# Nanobody edits against a Marinimicrobia POTRA domain-containing protein

The target is a POTRA domain-containing protein from a Marinimicrobia bacterium: MKNILARGGIEFIAVLFGISGSLYIDDLQNQNEMKVQISKSMHALIGELSANSQQLSKLEDKLIKDLPELDKLIKKDSIEYWTPVDLDMRIFKAFTNWGRPLNRVVFNSIESSGLIYNINDDSLRNEIINLYENTYSRFDYVVDYELTDIKKLDNTYVKAFILKDDPKSISWIIDWSIKANRDQLKKNQLLMNHFIISRANKRILQKIIPLQKQSTQSLISRIKNHSIFIKDLKVE

The starting nanobody, numbered sequentially rather than by an antibody scheme: EVKLVESGGGLVQPGGSLRLSCAASGSDNTILIMGWYRQTPGKQRDLVADITIDGITNYGDSVKGRFTISRDNTKNTVYLQMNSLKPEDTAVYYCYGMDDWYDFYWGQGTQVTVSS

Predicted structure:
């Protein structure tokens, strides 16, 4: 007599293990797809961090080069040796913001998609968030402060200089300061106050850049050396 | 490092024409304004013409109607078509540019000589 009930019980248990095995394999595949997606996001983030580091270095180089020239303008040192074009370009630079906001498009994408919360290393996740939401936000605040002060100074520019009735939008750099009266430049204390404020804002930028660069490079290195970063990942 | 390279200068008869070119290379930044200044010995540089990235032009009074500035943004190149040239147009012509970081750049200059 065949043991049909015992065979049926064994086959039922085998089906249950087969189903459980299939669900386990599907879970492993989903985890692997998430790991790949996180690593693709980390490759993109390193690209953004590298661009930010380059932008910070470019600003640092500009500050090293141009802050001394702004100081000469404020002290009226060497003014008589500058051509009218050189003087106009230096005055224009004194009325411009040199700071630029750091890029965060990739970070914003990773955050808004929720992918950042799937990073299972709390220390790394918090370091990424802290760089963008704290360290970079402090830099961007100083950049915005410089821009806001420059916008307030625009009225002083119009009042301090003789402007031609020309299409200002075409070559406004040259027109705004072109026929700058050297006597106005030497005697106008309101203009000098604005140059001093511009220099102060730019000095603040110069002081904070090294920490921004160091923090950015540190995070790049941390990501590249982390197990979530798949070095051989094909990016399509 | 941004580099501006001029070409197209030379010797030409009065009433003749020349076309200057200036190509910008080595810049990661957007070049907002490109243009030309000229200088005769013992004198200051004078604006000849410039053009914004949006195509807005400006000309010096002495060249209006005779010179035309144009720009190819895909090549970062500015052109100056100089027609009806006069002996007074004899000068060294300097390309210049300003980027979106408000840095200014100069070319080495190209000689234009208008002489019979």
């Amino acid at each position: 007599m065949k043991n049909i009930l015992a065979r049926g019980g064994i086959e039922f248990i085998a089906v249950l293990f087969g189903i459980s095995g299939s669900l386990y394999i599907d879970d492993l595949q989903n985890q692997n797809e998430m790991k790949v997606q996180i690593s693709k996001s980390m490759h993109a983030l390193i690209g953004e961090l590298s661009a930010n580091s380059q932008q910070l270095s470019k600003l640092e180089d500009k500050l090293i080069k141009d802050l001394p020239e702004l100081d000469k303008l404020i002290k009226k040192d060497s003014i008589e040796y500058w051509t009218p074009v050189d003087l106009d370009m230096r005055i224009f630079k004194a009325f411009t913001n040199w700071g630029r906001p750091l890029n965060r498009v990739v970070f914003n994408s990773i955050e808004s998609s929720g992918l950042i919360y799937n990073i299972n290393d709390d220390s790394l996740r918090n370091e990424i968030i802290n760089l963008y939401e704290n360290t970079y936000s402090r830099f961007d605040y100083v950049v915005d402060y410089e821009l806001t002060d420059i916008k307030k100074l625009d009225n002083t520019y119009v009042k301090a200089f003789i402007l031609k009735d020309d299409p200002k939008s075409i070559s406004w750099i040259i027109d705004w300061s072109i026929k700058a009266n050297r006597d106005q430049l030497k005697k106008n204390q309101l203009l000098m106050n604005h140059f001093i404020i511009s220099r102060a804002n730019k000095r603040i930028l110069q002081k904070i850049i090294p920490l921004q660069k160091q923090s950015t490079q540190s995070l790049i290195s941390r990501i590249k050396n982390h197990s979530i970063f798949i070095k051989d990942l094909k990016v399509e | 490092e941004v580099k501006l390279v001029e070409s197209g200068g030379g010797l030409v008869q009065p009433g003749g024409s020349l076309r200057l070119s200036c190509a910008a290379s080595g810049s990661d930044n957007t070049i907002l304004i490109m243009g030309w200044y000229r200088q005769t010995p013992g004198k200051q540089r004078d604006l000849v013409a410039d053009i914004t990235i949006d195509g807005i032009t400006n000309y010096g009074d002495s060249v209006k109607g005779r010179f035309t500035i144009s720009r190819d943004n895909t090549k970062n190149t500015v052109y100056l078509q100089m027609n009806s040239l006069k002996p007074e147009d004899t000068a060294v012509y300097y390309c210049y540019g300003m980027d979106d970081w408000y840095d200014f750049y100069w070319g080495q200059g190209t000689q234009v000589t208008v002489s019979s």

All structures and binding outcomes here are computed predictions, and none comes from an experiment.

## CDR3 and the neighboring loops

The first variant changes isoleucine 33 to arginine, methionine 98 to phenylalanine and aspartate 103 to glutamate, for a predicted gain. In CDR1, position 33 trades packing against target Ile173 for a hydrogen bond to Ser169. In CDR3, Phe98 keeps touching target Phe92 but loses Ile173, while Glu103 retains a salt bridge to target Lys62 and swaps Lys65 for Lys93. The edits share the credit, and this becomes the reference, the design that subsequent edits build on.

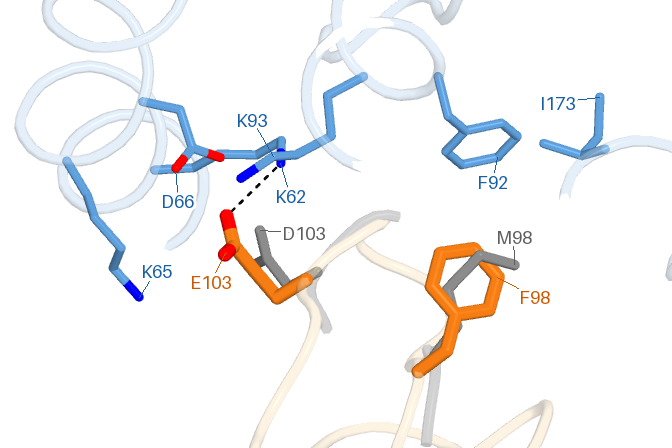
Aspartate 103 to glutamate and methionine 98 to phenylalanine near target Lys62, Phe92 and Lys93, with old side chains gray, new ones orange and target residues blue. These views use one predicted model apiece and draw its polar contacts as dashes; the text follows the consensus of the predictions, so the two can differ.

With asparagine 29 to glutamate and asparagine 58 to tyrosine, the modelled interaction gets weaker. In the reference, CDR1's Asn29 hydrogen-bonds to target Lys58, and CDR2's Asn58 only grazes target Asp175. The variant has no reliable pose, so the cause is unclear.

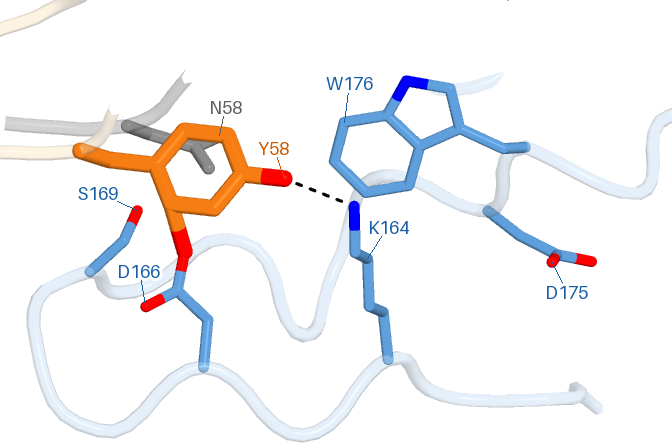
Asparagine 58 to tyrosine, with target Lys164, Asp166 and Asp175.

Changing arginine 33 to leucine and glutamate 103 to aspartate gives a predicted loss. Leucine cannot replace the hydrogen bond to target Ser169 and finds no steady partner. The shorter Asp103 returns to target Lys65 at the expense of Lys93. The reference stays.

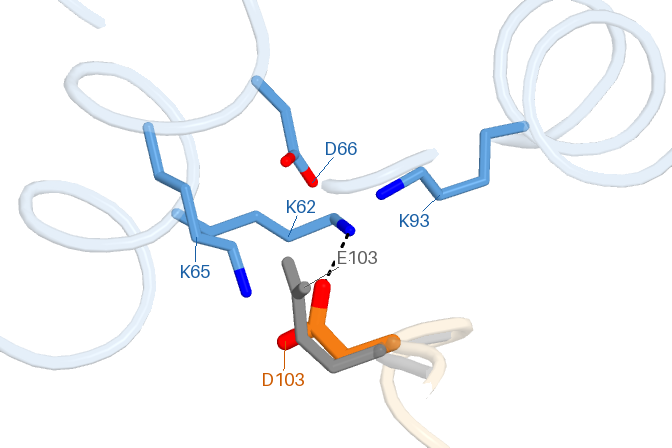
Glutamate 103 to aspartate, with target Lys62, Lys65, Asp66 and Lys93.

Threonine 30 to proline, paired with glutamate 103 to aspartate, is predicted to be very damaging. Thr30 has no lasting target contact, but proline could distort CDR1 while the shorter acid disturbs the lysine salt bridges. Without a dependable pose, both ideas are speculative.

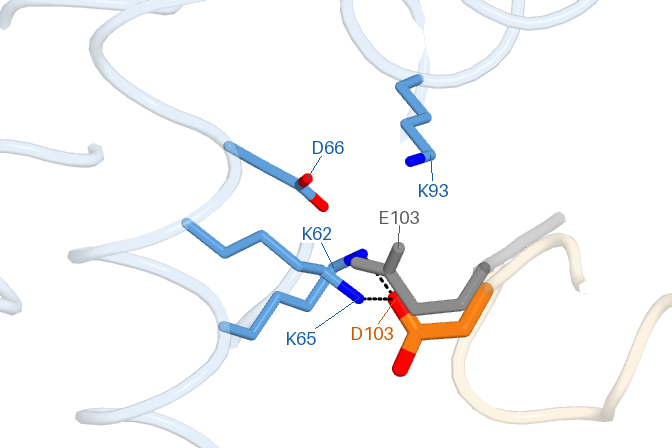
Glutamate 103 to aspartate beside target Lys62, Lys65 and Lys93.

## CDR1, CDR2 and the aromatic contacts

Asparagine 29 to aspartate plus aspartate 54 to histidine is predicted to be advantageous. Asp29 turns the hydrogen bond with target Lys58 into a salt bridge. Position 54 in CDR2, previously without a steady partner, now packs against target Ile170 and Ile174 and hydrogen-bonds to Asp175. Removing an acid near Asp175 may also help. Both edits enter the reference.

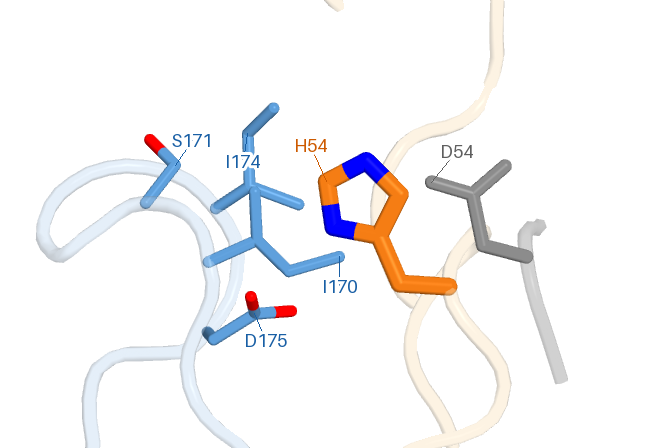
Aspartate 54 to histidine, with target Ile170, Ile174 and Asp175.

A large predicted loss follows tyrosine 96 to arginine and tyrosine 102 to leucine. In the reference, Tyr96 rests on target Met89, while Tyr102 lies against target Thr96 and Ile173 and hydrogen-bonds through its backbone to Lys62. No credible pose emerges, perhaps because the new side chains cannot replace the rings' packing.

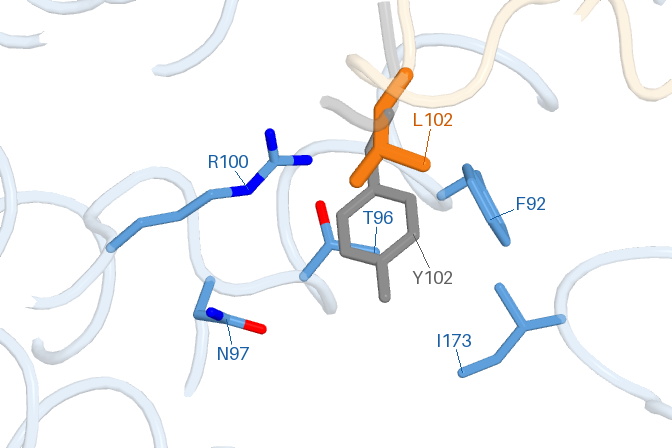
Tyrosine 102 to leucine, with target Phe92, Thr96 and Ile173.

The modelled interaction gets much weaker with arginine 33 to lysine and tryptophan 101 to asparagine, and the pose is uncertain. In the current reference, Arg33 hydrogen-bonds to the target backbone at Ile174 and Trp176, while CDR3's Trp101 spreads across target Gln55, Lys58, Leu59 and Arg100. Lysine offers fewer hydrogen-bond donors and asparagine far less surface, so either could be responsible.

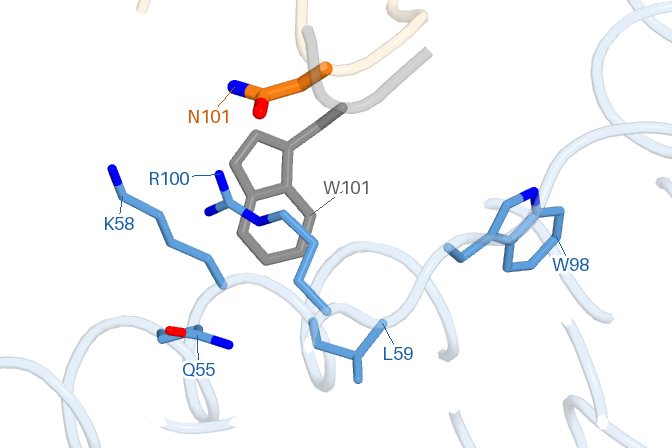
Tryptophan 101 to asparagine, with target Gln55, Lys58, Leu59 and Arg100.

## The target's lysine cluster and the Ile174 region

Threonine 52 to leucine with glutamate 103 to methionine brings a large predicted loss and no trustworthy pose. CDR2's Thr52 touches target Ile174 and hydrogen-bonds to Asp175, and Glu103 now pairs with target Lys62, Lys65 and Lys93. The nonpolar replacements probably forfeit these polar interactions.

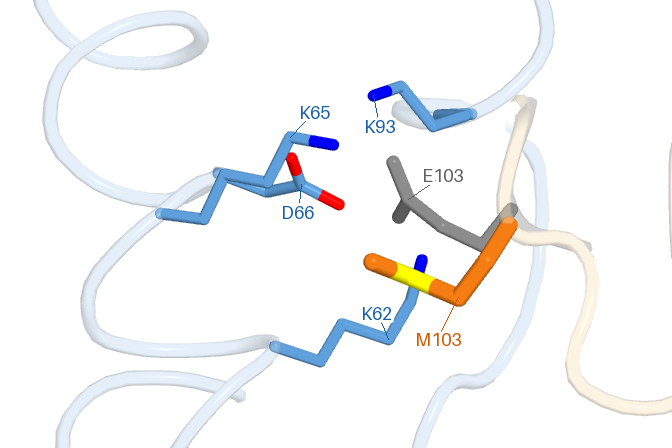
Glutamate 103 to methionine, laid onto the reference's pose near target Lys62, Lys65 and Lys93.

Combining glutamate 103 to isoleucine with phenylalanine 104 to leucine is predicted to be highly damaging. The acid facing the lysines disappears, along with the ring that lies against target Met89, Phe92, Lys93 and Trp176. The variant cannot be placed with confidence, but lost charge pairing and reduced packing are plausible causes.

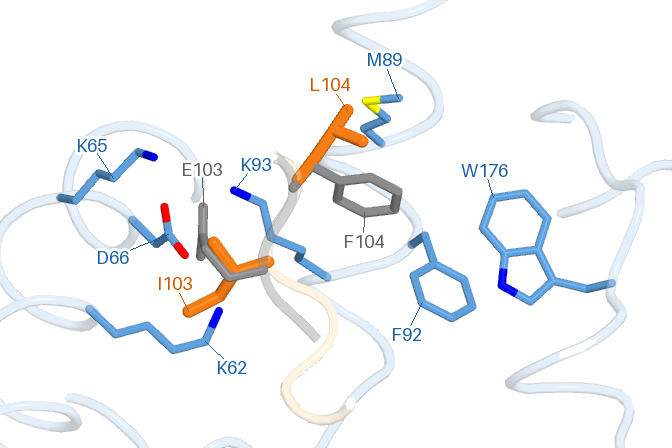
Glutamate 103 to isoleucine and phenylalanine 104 to leucine, laid onto the reference's pose near target Lys62, Met89, Phe92 and Lys93.

For leucine 32 to asparagine and arginine 33 to glutamate, the modelled interaction is far weaker, with no settled pose. Both original CDR1 residues touch target Ile174. Asparagine is a poor partner for that hydrophobic side chain, and glutamate cannot donate hydrogen bonds to backbone carbonyls, which may explain the drop.

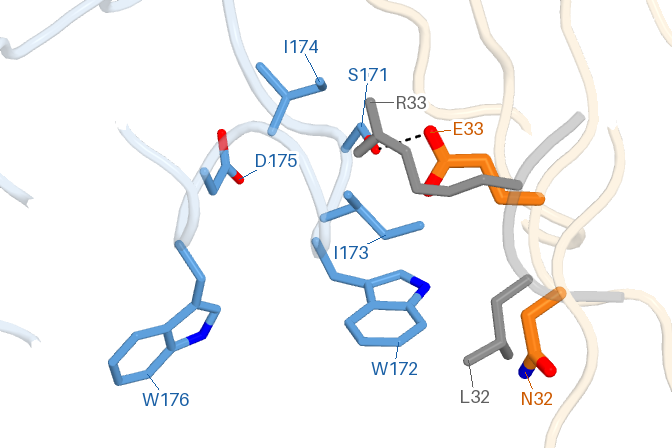
Leucine 32 to asparagine and arginine 33 to glutamate, with target Ile174, Asp175 and Trp176.

## CDR2 and the contacts around target Phe92

Isoleucine 56 to serine alongside glutamate 103 to aspartate yields a predicted loss. Ser56 in CDR2 gains a hydrogen bond to target Asp166 and still touches Asp175, but gives up packing against Lys168 and Ser169. Asp103 pairs only with target Lys62, and binder Tyr102 loses its backbone bond to that lysine. Glutamate's extra reach seems useful, though it is never tested alone.

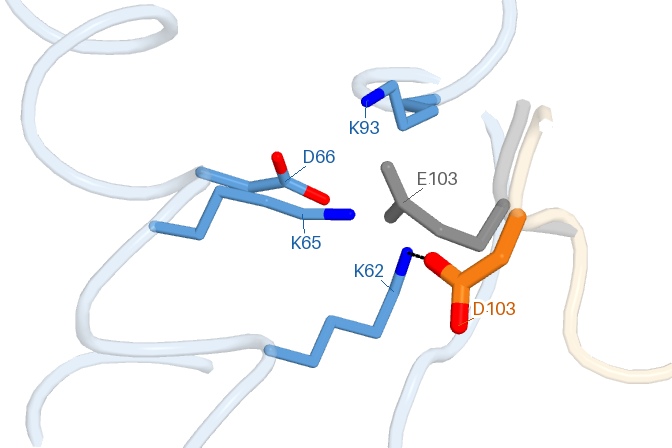
Glutamate 103 to aspartate among target Lys62, Lys65, Asp66 and Lys93.

With histidine 54 to lysine and phenylalanine 98 to leucine, the modelled interaction gets stronger. Lys54 only brushes target Ile170, Trp172 and Asp175, Leu98 keeps the contact with target Phe92, and binder Asn58 begins packing against target Lys164. These contacts do not readily explain the gain, although a positive charge near Asp175 might contribute. This is the new reference.

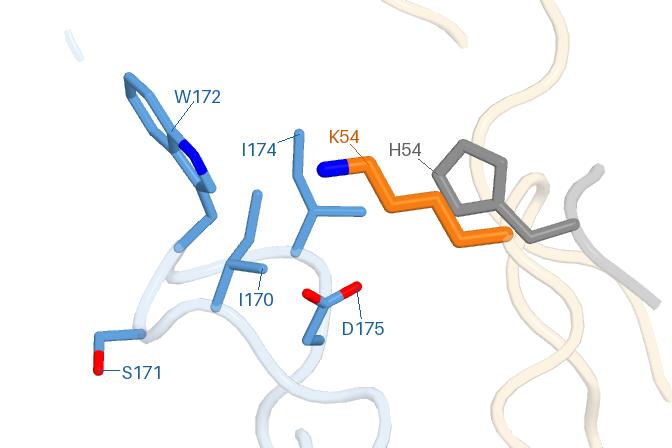
Histidine 54 to lysine, with target Ile170, Trp172 and Asp175.

Together, arginine 33 to leucine, leucine 98 to methionine and glutamate 103 to aspartate produce a large predicted loss. Met98 still meets target Phe92, so the other edits look more suspect. Leu33 loses the bonds to the target backbone and the packing against Ile178, Asp103 misses target Lys93, and binder Tyr102 again loses its bond to Lys62.

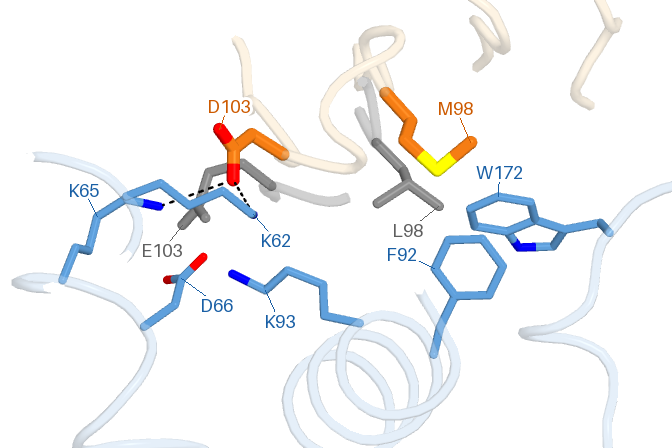
Glutamate 103 to aspartate and leucine 98 to methionine, with target Lys62, Phe92 and Lys93.

Isoleucine 56 to proline, leucine 98 to phenylalanine and tyrosine 102 to arginine are predicted to be tolerated together, with essentially no change. Pro56 loses target Asp166 and Ser169, binder Asn58 lets go of target Lys164, and Phe98 stays on Phe92. Arg102 gives up target Ile174 but keeps Lys62 and Thr96, adding packing against Asn97 and Trp98 and hydrogen bonds to Asn97. Gains and losses appear to cancel, and the reference stays.

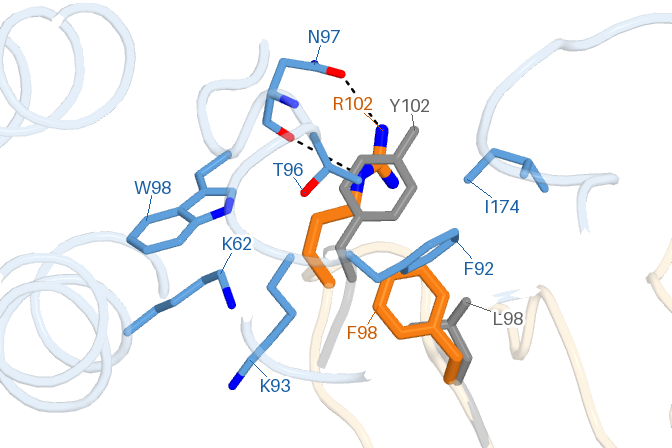
Tyrosine 102 to arginine and leucine 98 to phenylalanine, with target Phe92, Thr96, Asn97 and Trp98.

Isoleucine 56 to proline and leucine 98 to phenylalanine, by themselves, are predicted to be severely damaging. Pro56 retains just a faint contact with target Lys168, and binder Arg33 and Tyr102 lose their bonds to target Trp176 and Lys62, respectively. Phe98 still meets Phe92 and featured in earlier references, making proline the likelier cause. The previous variant differs only by Arg102, which therefore compensates in this background.

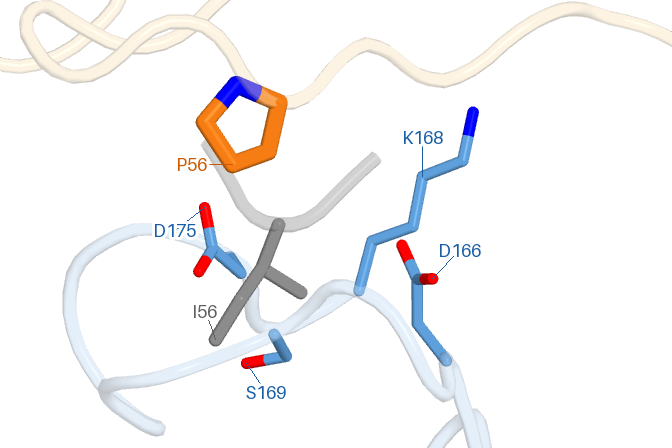
Isoleucine 56 to proline, with target Asp166, Lys168, Ser169 and Asp175.

## What the target wants from a binder

The best design carries Asp29, Arg33, Lys54, Leu98 and Glu103. It has a confidently modelled interface and a large predicted gain over the start: EVKLVESGGGLVQPGGSLRLSCAASGSDDTILRMGWYRQTPGKQRDLVADITIKGITNYGDSVKGRFTISRDNTKNTVYLQMNSLKPEDTAVYYCYGLDDWYEFYWGQGTQVTVSS

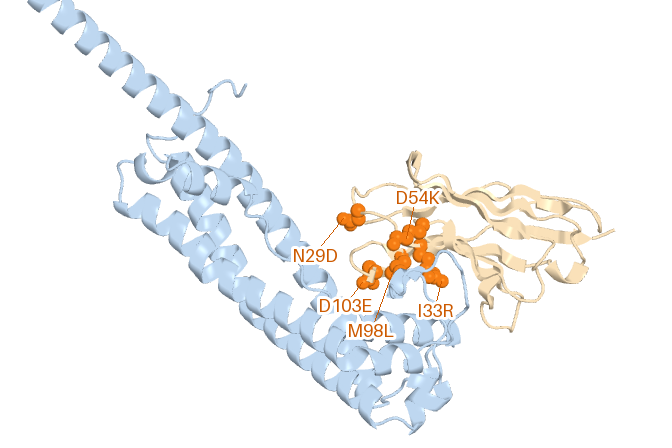
The final complex, with the target pale blue, the binder pale orange and side chains that differ from the start as orange spheres.

The predictions favor acids facing the target's lysines: binder Asp29 at Lys58, and Glu103 at Lys62, Lys65 and Lys93, despite nearby Asp66. They also favor Arg33 for bonding to the target backbone at Ile174 and Trp176, with Leu32 and Ile56 supplying packing along that region.

The binder's Tyr96, Trp101 and Phe104 provide broad aromatic surfaces against the target's helices, supported by framework Tyr37 and Trp106 around target Val85. Position 98 suits a hydrophobic side chain against Phe92. Lysine or histidine at 54 appears in improved designs, and position 102 accommodates tyrosine or, in the background tested, arginine.

The predictions argue against shortening or neutralizing Glu103, replacing Arg33, shrinking the aromatic residues, or putting proline at 30 or 56. Because edits come in groups, these preferences remain inferences about individual positions.